# Mutating a minibinder against an MmcQ/YjbR family protein

The target is an MmcQ/YjbR family DNA-binding protein from Nocardiopsaceae. The site consists of a helical stretch, a short piece of strand and a nearby loop.

Target sequence: MPIPPDVRERARGFLPAGAEIRYIFPASWNESQFFVFAVTEATVTVLVNRLWSRTRPKGVWHVFPRGVRIGPVDTHLIPTFHLGGRTFEVDDEYVSVINACDAELQGAASLPPDPLPDL

The starting 70-residue minibinder: MLVYRLDDADEADYERLKRTAAVLVGNAVRWRMELRGSSIYVVIDDARSDRRAQRQLMLFLEHMGFEQIN

Predicted structure:
């Protein structure tokens, strides 16, 4: 499910001008503290939201270099991942987004086994 | 067959998306990707794909802005 355009626009306001968001997903520490992860070519920016809000970033919690792996996502109960010394919870529908973020890193580091690149 | 399309894409987008999809689902999904002009097309043979892996690919495509056209 795509993130609402207004959430994407709010998140863009915390990124460098001209940055293109490739992946965006919400995550949480608990019932009242939510985050928006915005992944660009250069960074993984973790935005902390206003208390109780899933949609209104208020500031930057941390900026990681793009090369950081976000997963693996532990899915045997509520899906979780560990980043920056913290454990985040994420809805099932965004596990594939995290997997794609990490897959992009792996693809950039090596040629895929599928068809040769276009000439 | 499922068919997805992304408009306003270039060759760099195509190469990045193709490599990412290949890593994401590998051989568990029967799929092809083509750049035709400024549009990327993805075809998925849903009769010959692992259901879980196919859903992962479909969610990735939708997140990247692809639309299913069939």
């Amino acid at each position: 499910m795509p993130i609402p355009p207004d959430v994407r626009e709010r998140a863009r306001g915390f990124l460098p001008a001209g940055a293109e968001i490739r992946y965006i997903f919400p995550a949480s520490w608990n019932e009242s503290q939510f985050f928006v992860f915005a992944v660009t070519e250069a960074t993984v920016t973790v935005l902390v939201n206003r208390l109780w809000s899933r949609t209104r970033p208020k500031g930057v919690w941390h900026v990681f270099p793009r090369g950081v792996r976000i997963g693996p996502v532990d899915t045997h109960l509520i899906p979780t991942f560990h980043l920056g010394g913290r454990t985040f919870e994420v809805d099932d529908e965004y596990v594939s987004v995290i997997n794609a973020c990490d897959a992009e890193l792996q693809g950039a580091a090596s040629l895929p086994p599928d068809p040769l690149p276009d000439l | 067959m499922l068919v997805y399309r992304l408009d306003d894409a270039d060759e760099a987008d195509y190469e990045r998306l193709k490599r990412t999809a290949a890593v994401l689902v590998g051989n568990a999904v029967r799929w092809r990707m083509e750049l035709r002009g400024s549009s990327i097309y993805v075809v998925i043979d849903d009769a010959r794909s692992d259901r879980r892996a196919q859903r992962q690919l479909m969610l990735f495509l939708e997140h990247m802005g692809f639309e299913q056209i069939n």

On the target, the helical stretch runs from V95 to G107, the strand supplies R22, Y23 and I24, and the loop supplies L111. The binder meets the site with two helices. All structures and outcomes here come from computation rather than measurement. Each mutant is made from, and compared with, the best design so far, called the incumbent.

## Q56F

Q56, on the binder's second helix, hydrogen-bonds to target N99. With phenylalanine there, predicted binding drops sharply. The ring lies against target S96, the hydrogen bond is gone, and binder L24 loses target A103. A rigid aromatic may fit poorly here and be unable to keep contact with N99.

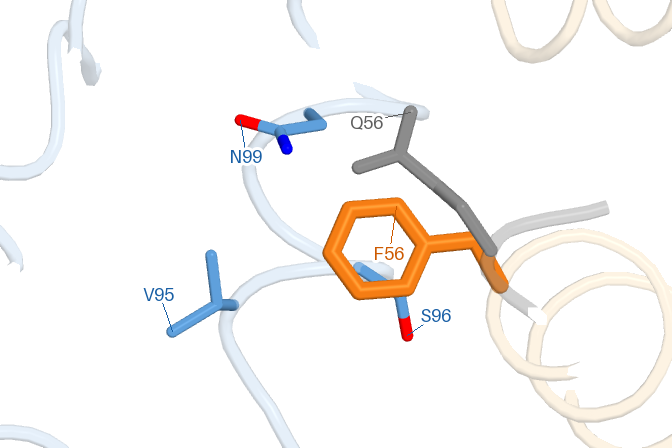
Q56F beside target V95, S96 and N99, with the old side chain gray, the new one orange and target residues blue. Only one of the repeated predictions is pictured each time, with dashes for its possible hydrogen bonds; a bond that most other predictions lack is treated as absent in the text.

## D13E

Binder D13, on the first helix, has no steady target contact. The mutant is modelled as about equivalent to the incumbent and is not kept. Glutamate preserves the charge and makes no lasting contact either, which probably explains the indifference.

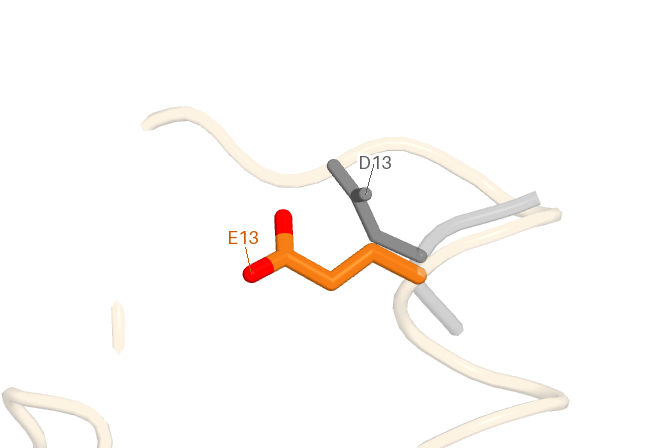
D13E, with no target residue close enough to draw.

## R19Y+M64Q

Binder R19, on the first helix, rests against target G107, while M64, on the second, touches target Y23. According to the prediction, the pair makes the binder worse at holding the target.

Yet contacts are gained. Y19 reaches L111 as well as G107, Q64 keeps Y23 and hydrogen-bonds to the target's R22 backbone, and binder R16 forms a salt bridge with target E104. These don't explain the loss, and this mutant cannot separate the two mutations.

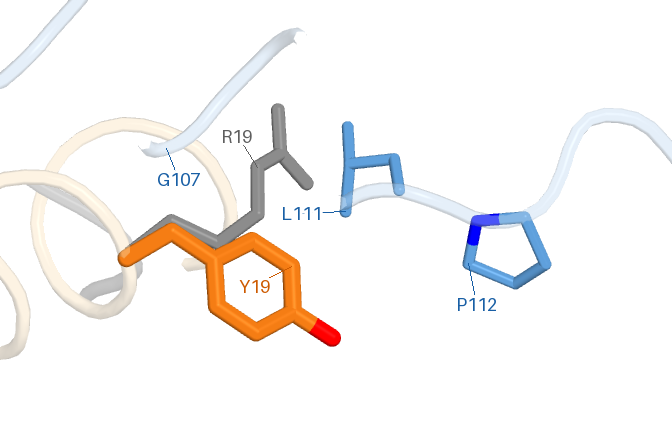
R19Y with target G107, L111 and P112.

## R19V+L24F

Binder R19 touches target G107, and L24, further along the same helix, nestles against target N99, A100 and A103. In the model, this pair appears to impair binding severely. No reliable bound arrangement emerges. Phenylalanine might crowd the target helix, but replacing the long arginine could matter as much.

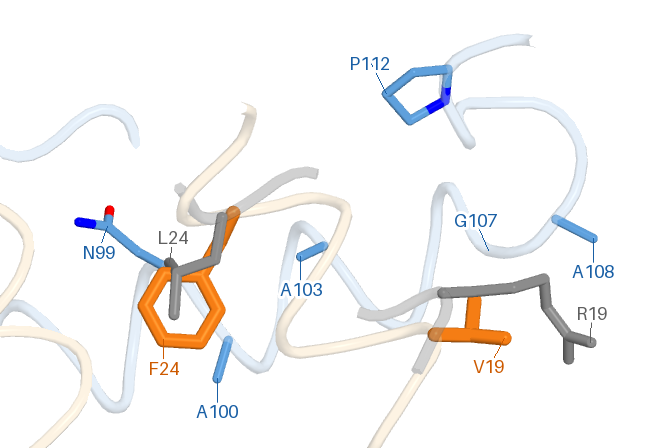
L24F and R19V with target residues including N99, A100, A103 and G107.

## Y14K

Y14, on the binder's first helix, makes no consistent contact with the target. After Y14K, the binder is expected to bind far more loosely, and it cannot be placed with confidence. Interface contacts offer no explanation, though the tyrosine may support the binder's own fold.

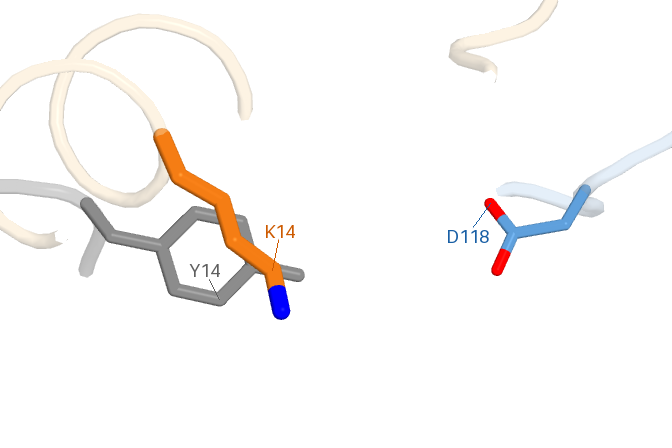
Y14K with target D118.

## D10S+M64V

Binder D10 sits in a loop without a steady target partner, and M64 leans on target Y23. With both mutated, binding rises, per the model, and this becomes the incumbent.

S10 stays uninvolved and V64 only grazes Y23. Binder R16 gains the salt bridge to target E104, while L24 loses target A100. A smaller residue at 64 may let the helices settle better, although neither mutation is tested alone. The salt bridge also appears with R19Y+M64Q, so it does not guarantee improvement.

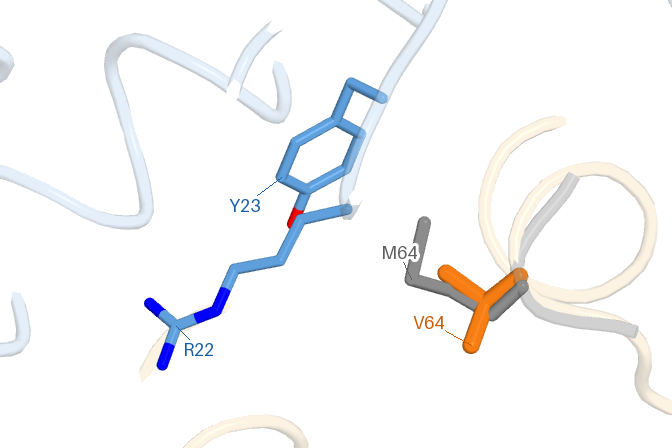
M64V with target R22 and Y23.

## H63F

H63, on the binder's second helix, fits against target Y23, I24 and V97 and hydrogen-bonds to the I24 backbone. The mutant behaves as a badly compromised binder in the prediction.

The binder shifts, and F63 meets target P2, E93, Y94 and V97, leaving the strand. Phenylalanine offers a ring but lacks histidine's nitrogens, so the backbone hydrogen bond probably helps hold the binder in register.

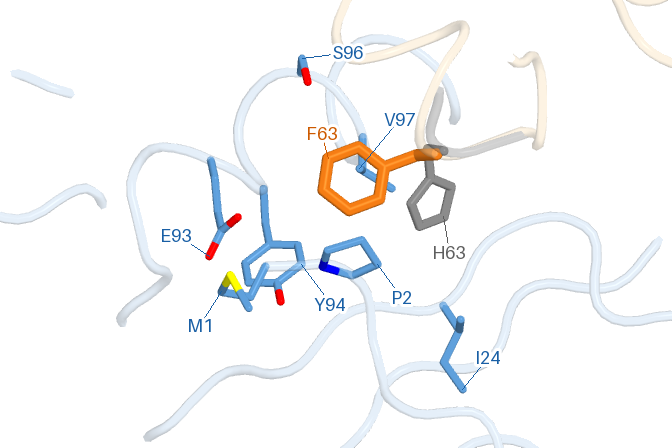
H63F among target residues including P2, I24, E93, Y94 and V97.

## L59G

Binder L59, on the second helix, presses against target S96. According to the prediction, glycine makes the binder better at holding the target, and it is carried forward.

G59 hardly reaches S96, but the binder repositions and its Q56 now packs against target N99. Glycine usually costs helix stability, so the gain suggests that leucine's bulk obstructs a better fit over this small serine.

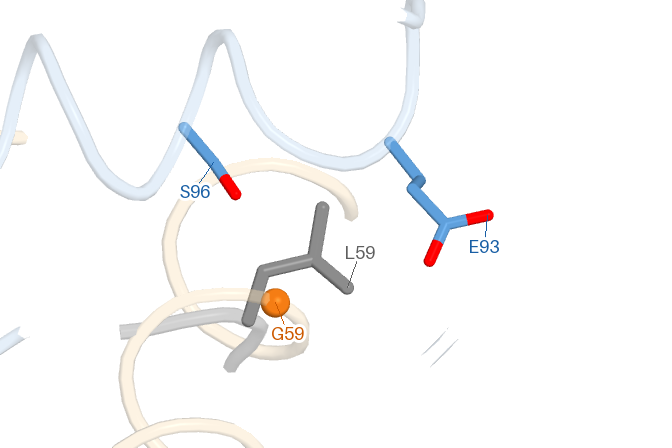
L59G with target E93 and S96.

## E11R+W31F+V43T+R52Y

None of these binder residues steadily touches the target: E11 is on the first helix, W31 and V43 are on strands, and R52 is on the second helix. Modelled together, the mutations appear to enhance binding, and all four join the incumbent.

Only Y52 reaches the target, just brushing V95. The binder shifts again, and Q56 loses its packing against N99 but keeps the hydrogen bond. The contacts explain little, and no single mutation can take the credit.

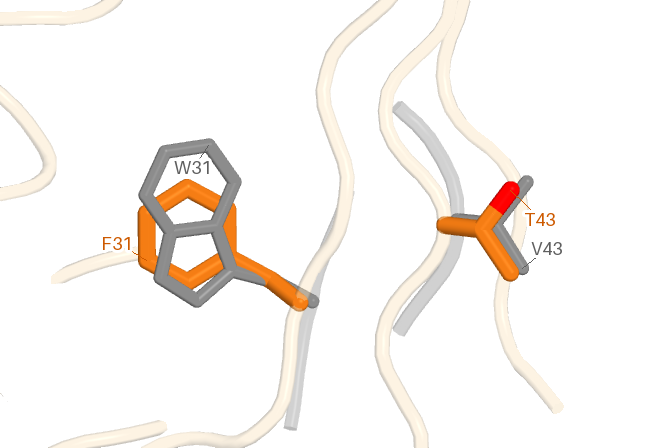
W31F and V43T, with no target residue near enough to show.

## D13T+Q56M

Binder D13 has no steady partner, while Q56 now touches target S96 and hydrogen-bonds to N99. After these mutations, the binder is predicted to bind about as before, so the incumbent stays. T13 remains uninvolved, and M56 lies along target V95, S96 and N99. Unlike phenylalanine, flexible methionine may compensate for the lost hydrogen bond by following the helix surface.

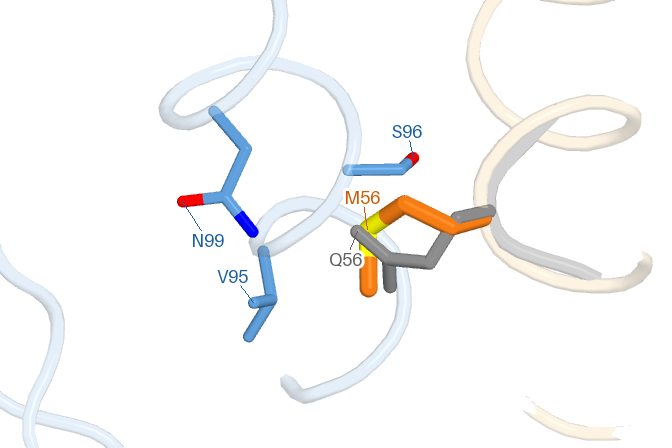
Q56M with target V95, S96 and N99.

## E15M+V23G+F60M+V64W

On the binder's first helix, E15 has no stable contact and V23 touches target A103 and Q106. On the second, F60 spans target Y23 and A100, and V64 skims Y23. Computed binding drops steeply.

The binder moves and its R19 loses target L111, its current partner. M15 stays uninvolved, G23 scarcely meets A103, and M60 keeps only A100, though W64 hydrogen-bonds to Y23. Thinner hydrophobic packing is a plausible cause, but the mutations are not tested separately.

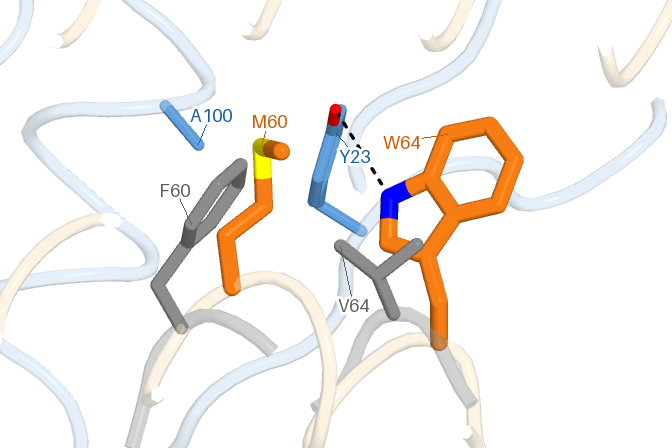
F60M and V64W with target Y23 and A100.

## Q56M+E67V

Binder Q56 engages target S96 and N99, while E67 lies in a loop with no steady contact. The mutant is modelled as roughly the incumbent's equal and is not adopted. M56 again covers V95, S96 and N99, V67 finds no partner, and binder R19 loses target L111. Packing again seems able to replace the hydrogen bond.

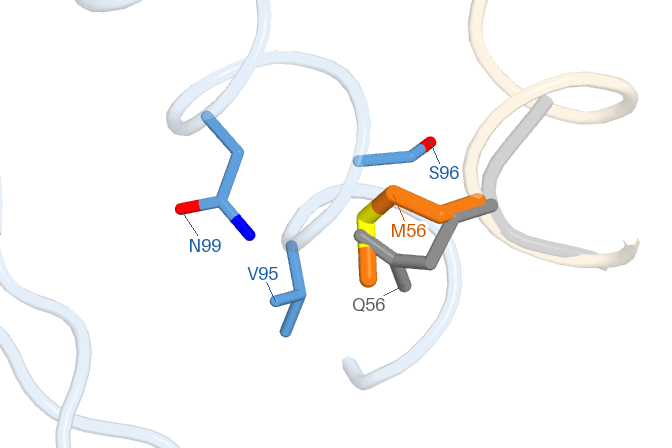
Q56M beside target V95, S96 and N99.

## E15L+R16P+R19E+G59L

Binder R16 salt-bridges to target E104 and lies against the like-charged R22. R19 touches target L111, G59 grazes target S96, and E15 has no steady partner. The prediction makes this mutant far worse at holding the target.

No trustworthy complex emerges, and there are several suspects. Proline removes the salt bridge and can disrupt the first helix, glutamate reverses the charge at 19, and leucine restores the bulk at 59.

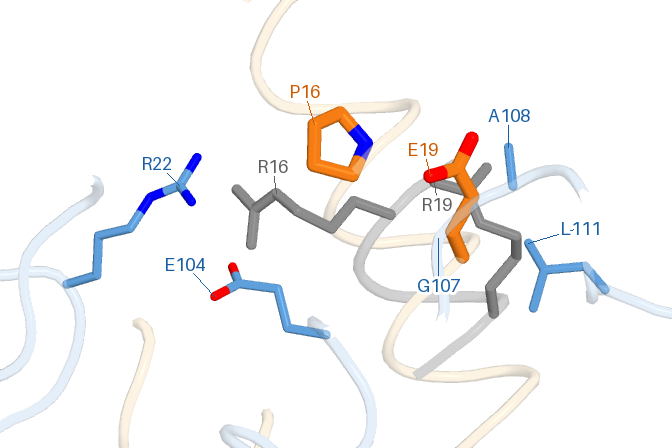
R19E and R16P with target R22, E104, G107, A108 and L111.

## E67V

Binder loop residue E67, which lacks a steady target contact, is now mutated alone. In the model, binding appears essentially unaffected, and the incumbent stays. V67 makes no lasting contact. Binder R19 loses target L111, suggesting that this particular contact is dispensable.

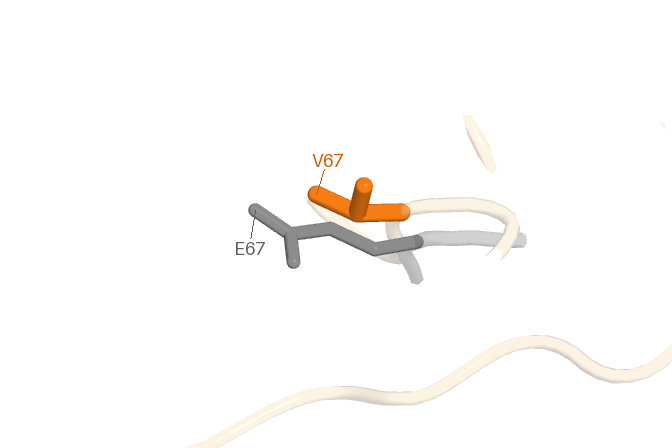
E67V, with no target residue within drawing distance.

## R19Y

Binder R19 rests against target L111. After R19Y alone, the binder is expected to bind much more loosely. Tyrosine still touches L111, but the binder shifts. Arginine's charge or flexibility may therefore matter more than that contact, consistent with the predicted losses in every mutant that replaces it.

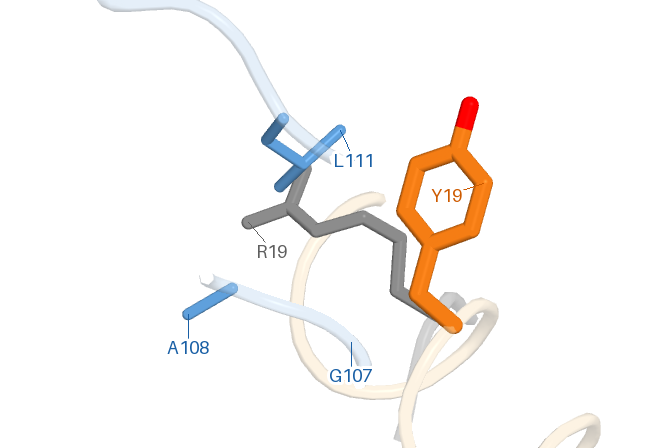
R19Y with target G107, A108 and L111.

## D13T+F66L

Neither binder D13, on the first helix, nor F66, in a loop, consistently touches the target. Predicted binding holds steady, and the pair is not kept. Both replacements also stay off the interface, which probably explains the tolerance.

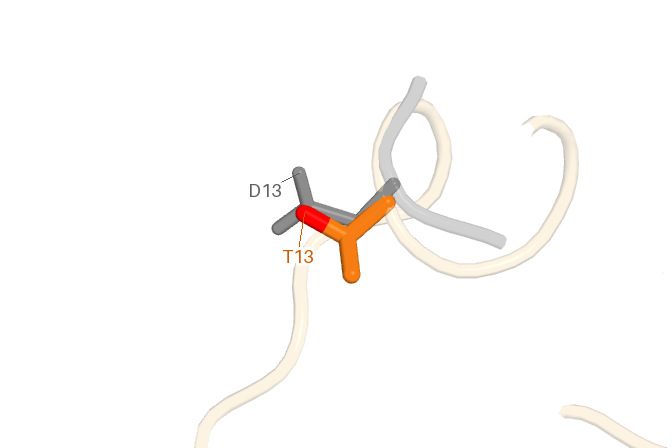
D13T, with no target residue close enough to appear.

## The final design and what the target wants

The best design carries D10S+E11R+W31F+V43T+R52Y+L59G+M64V. It is predicted to bind far better than the start, with a confidently modelled interface.

Final sequence: MLVYRLDDASRADYERLKRTAAVLVGNAVRFRMELRGSSIYVTIDDARSDRYAQRQLMGFLEHVGFEQIN

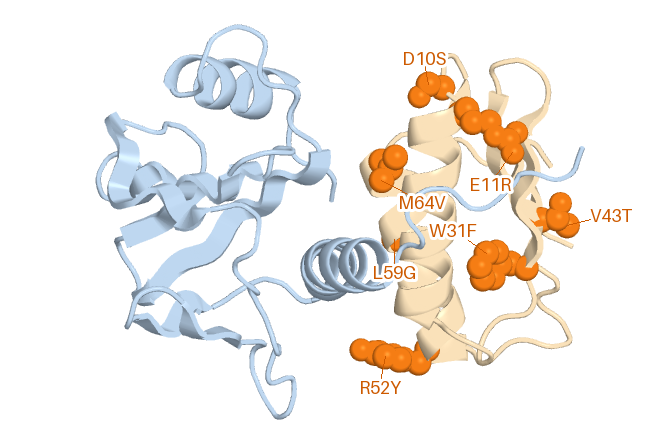
The final complex, with the target pale blue, the binder pale orange and side chains that differ from the start as orange spheres.

The predictions favor keeping the main contact residues and adjusting their surroundings. On the binder's first helix, T20, V23 and L24 provide modestly sized, largely nonpolar surfaces around target A103. Arginine is favored at 16, where it pairs with target E104, and at 19, near target L111.

On the second helix, the models favor aromatic F60 across target Y23 and A100, and H63 with its hydrogen bond to the target's I24 backbone. Position 56 accepts flexible glutamine or methionine against target S96 and N99. Glycine beats leucine at 59, and valine at 64 belongs to an improved pair. Positions 13, 66 and 67 tolerate the mutations tried.

The predictions argue against phenylalanine at 56 or 63, replacing R19, and Y14K. Less certainly, since these appear only in combinations, they also argue against proline at 16, extra bulk at 24 or 64, and trimming the packing at 23 and 60.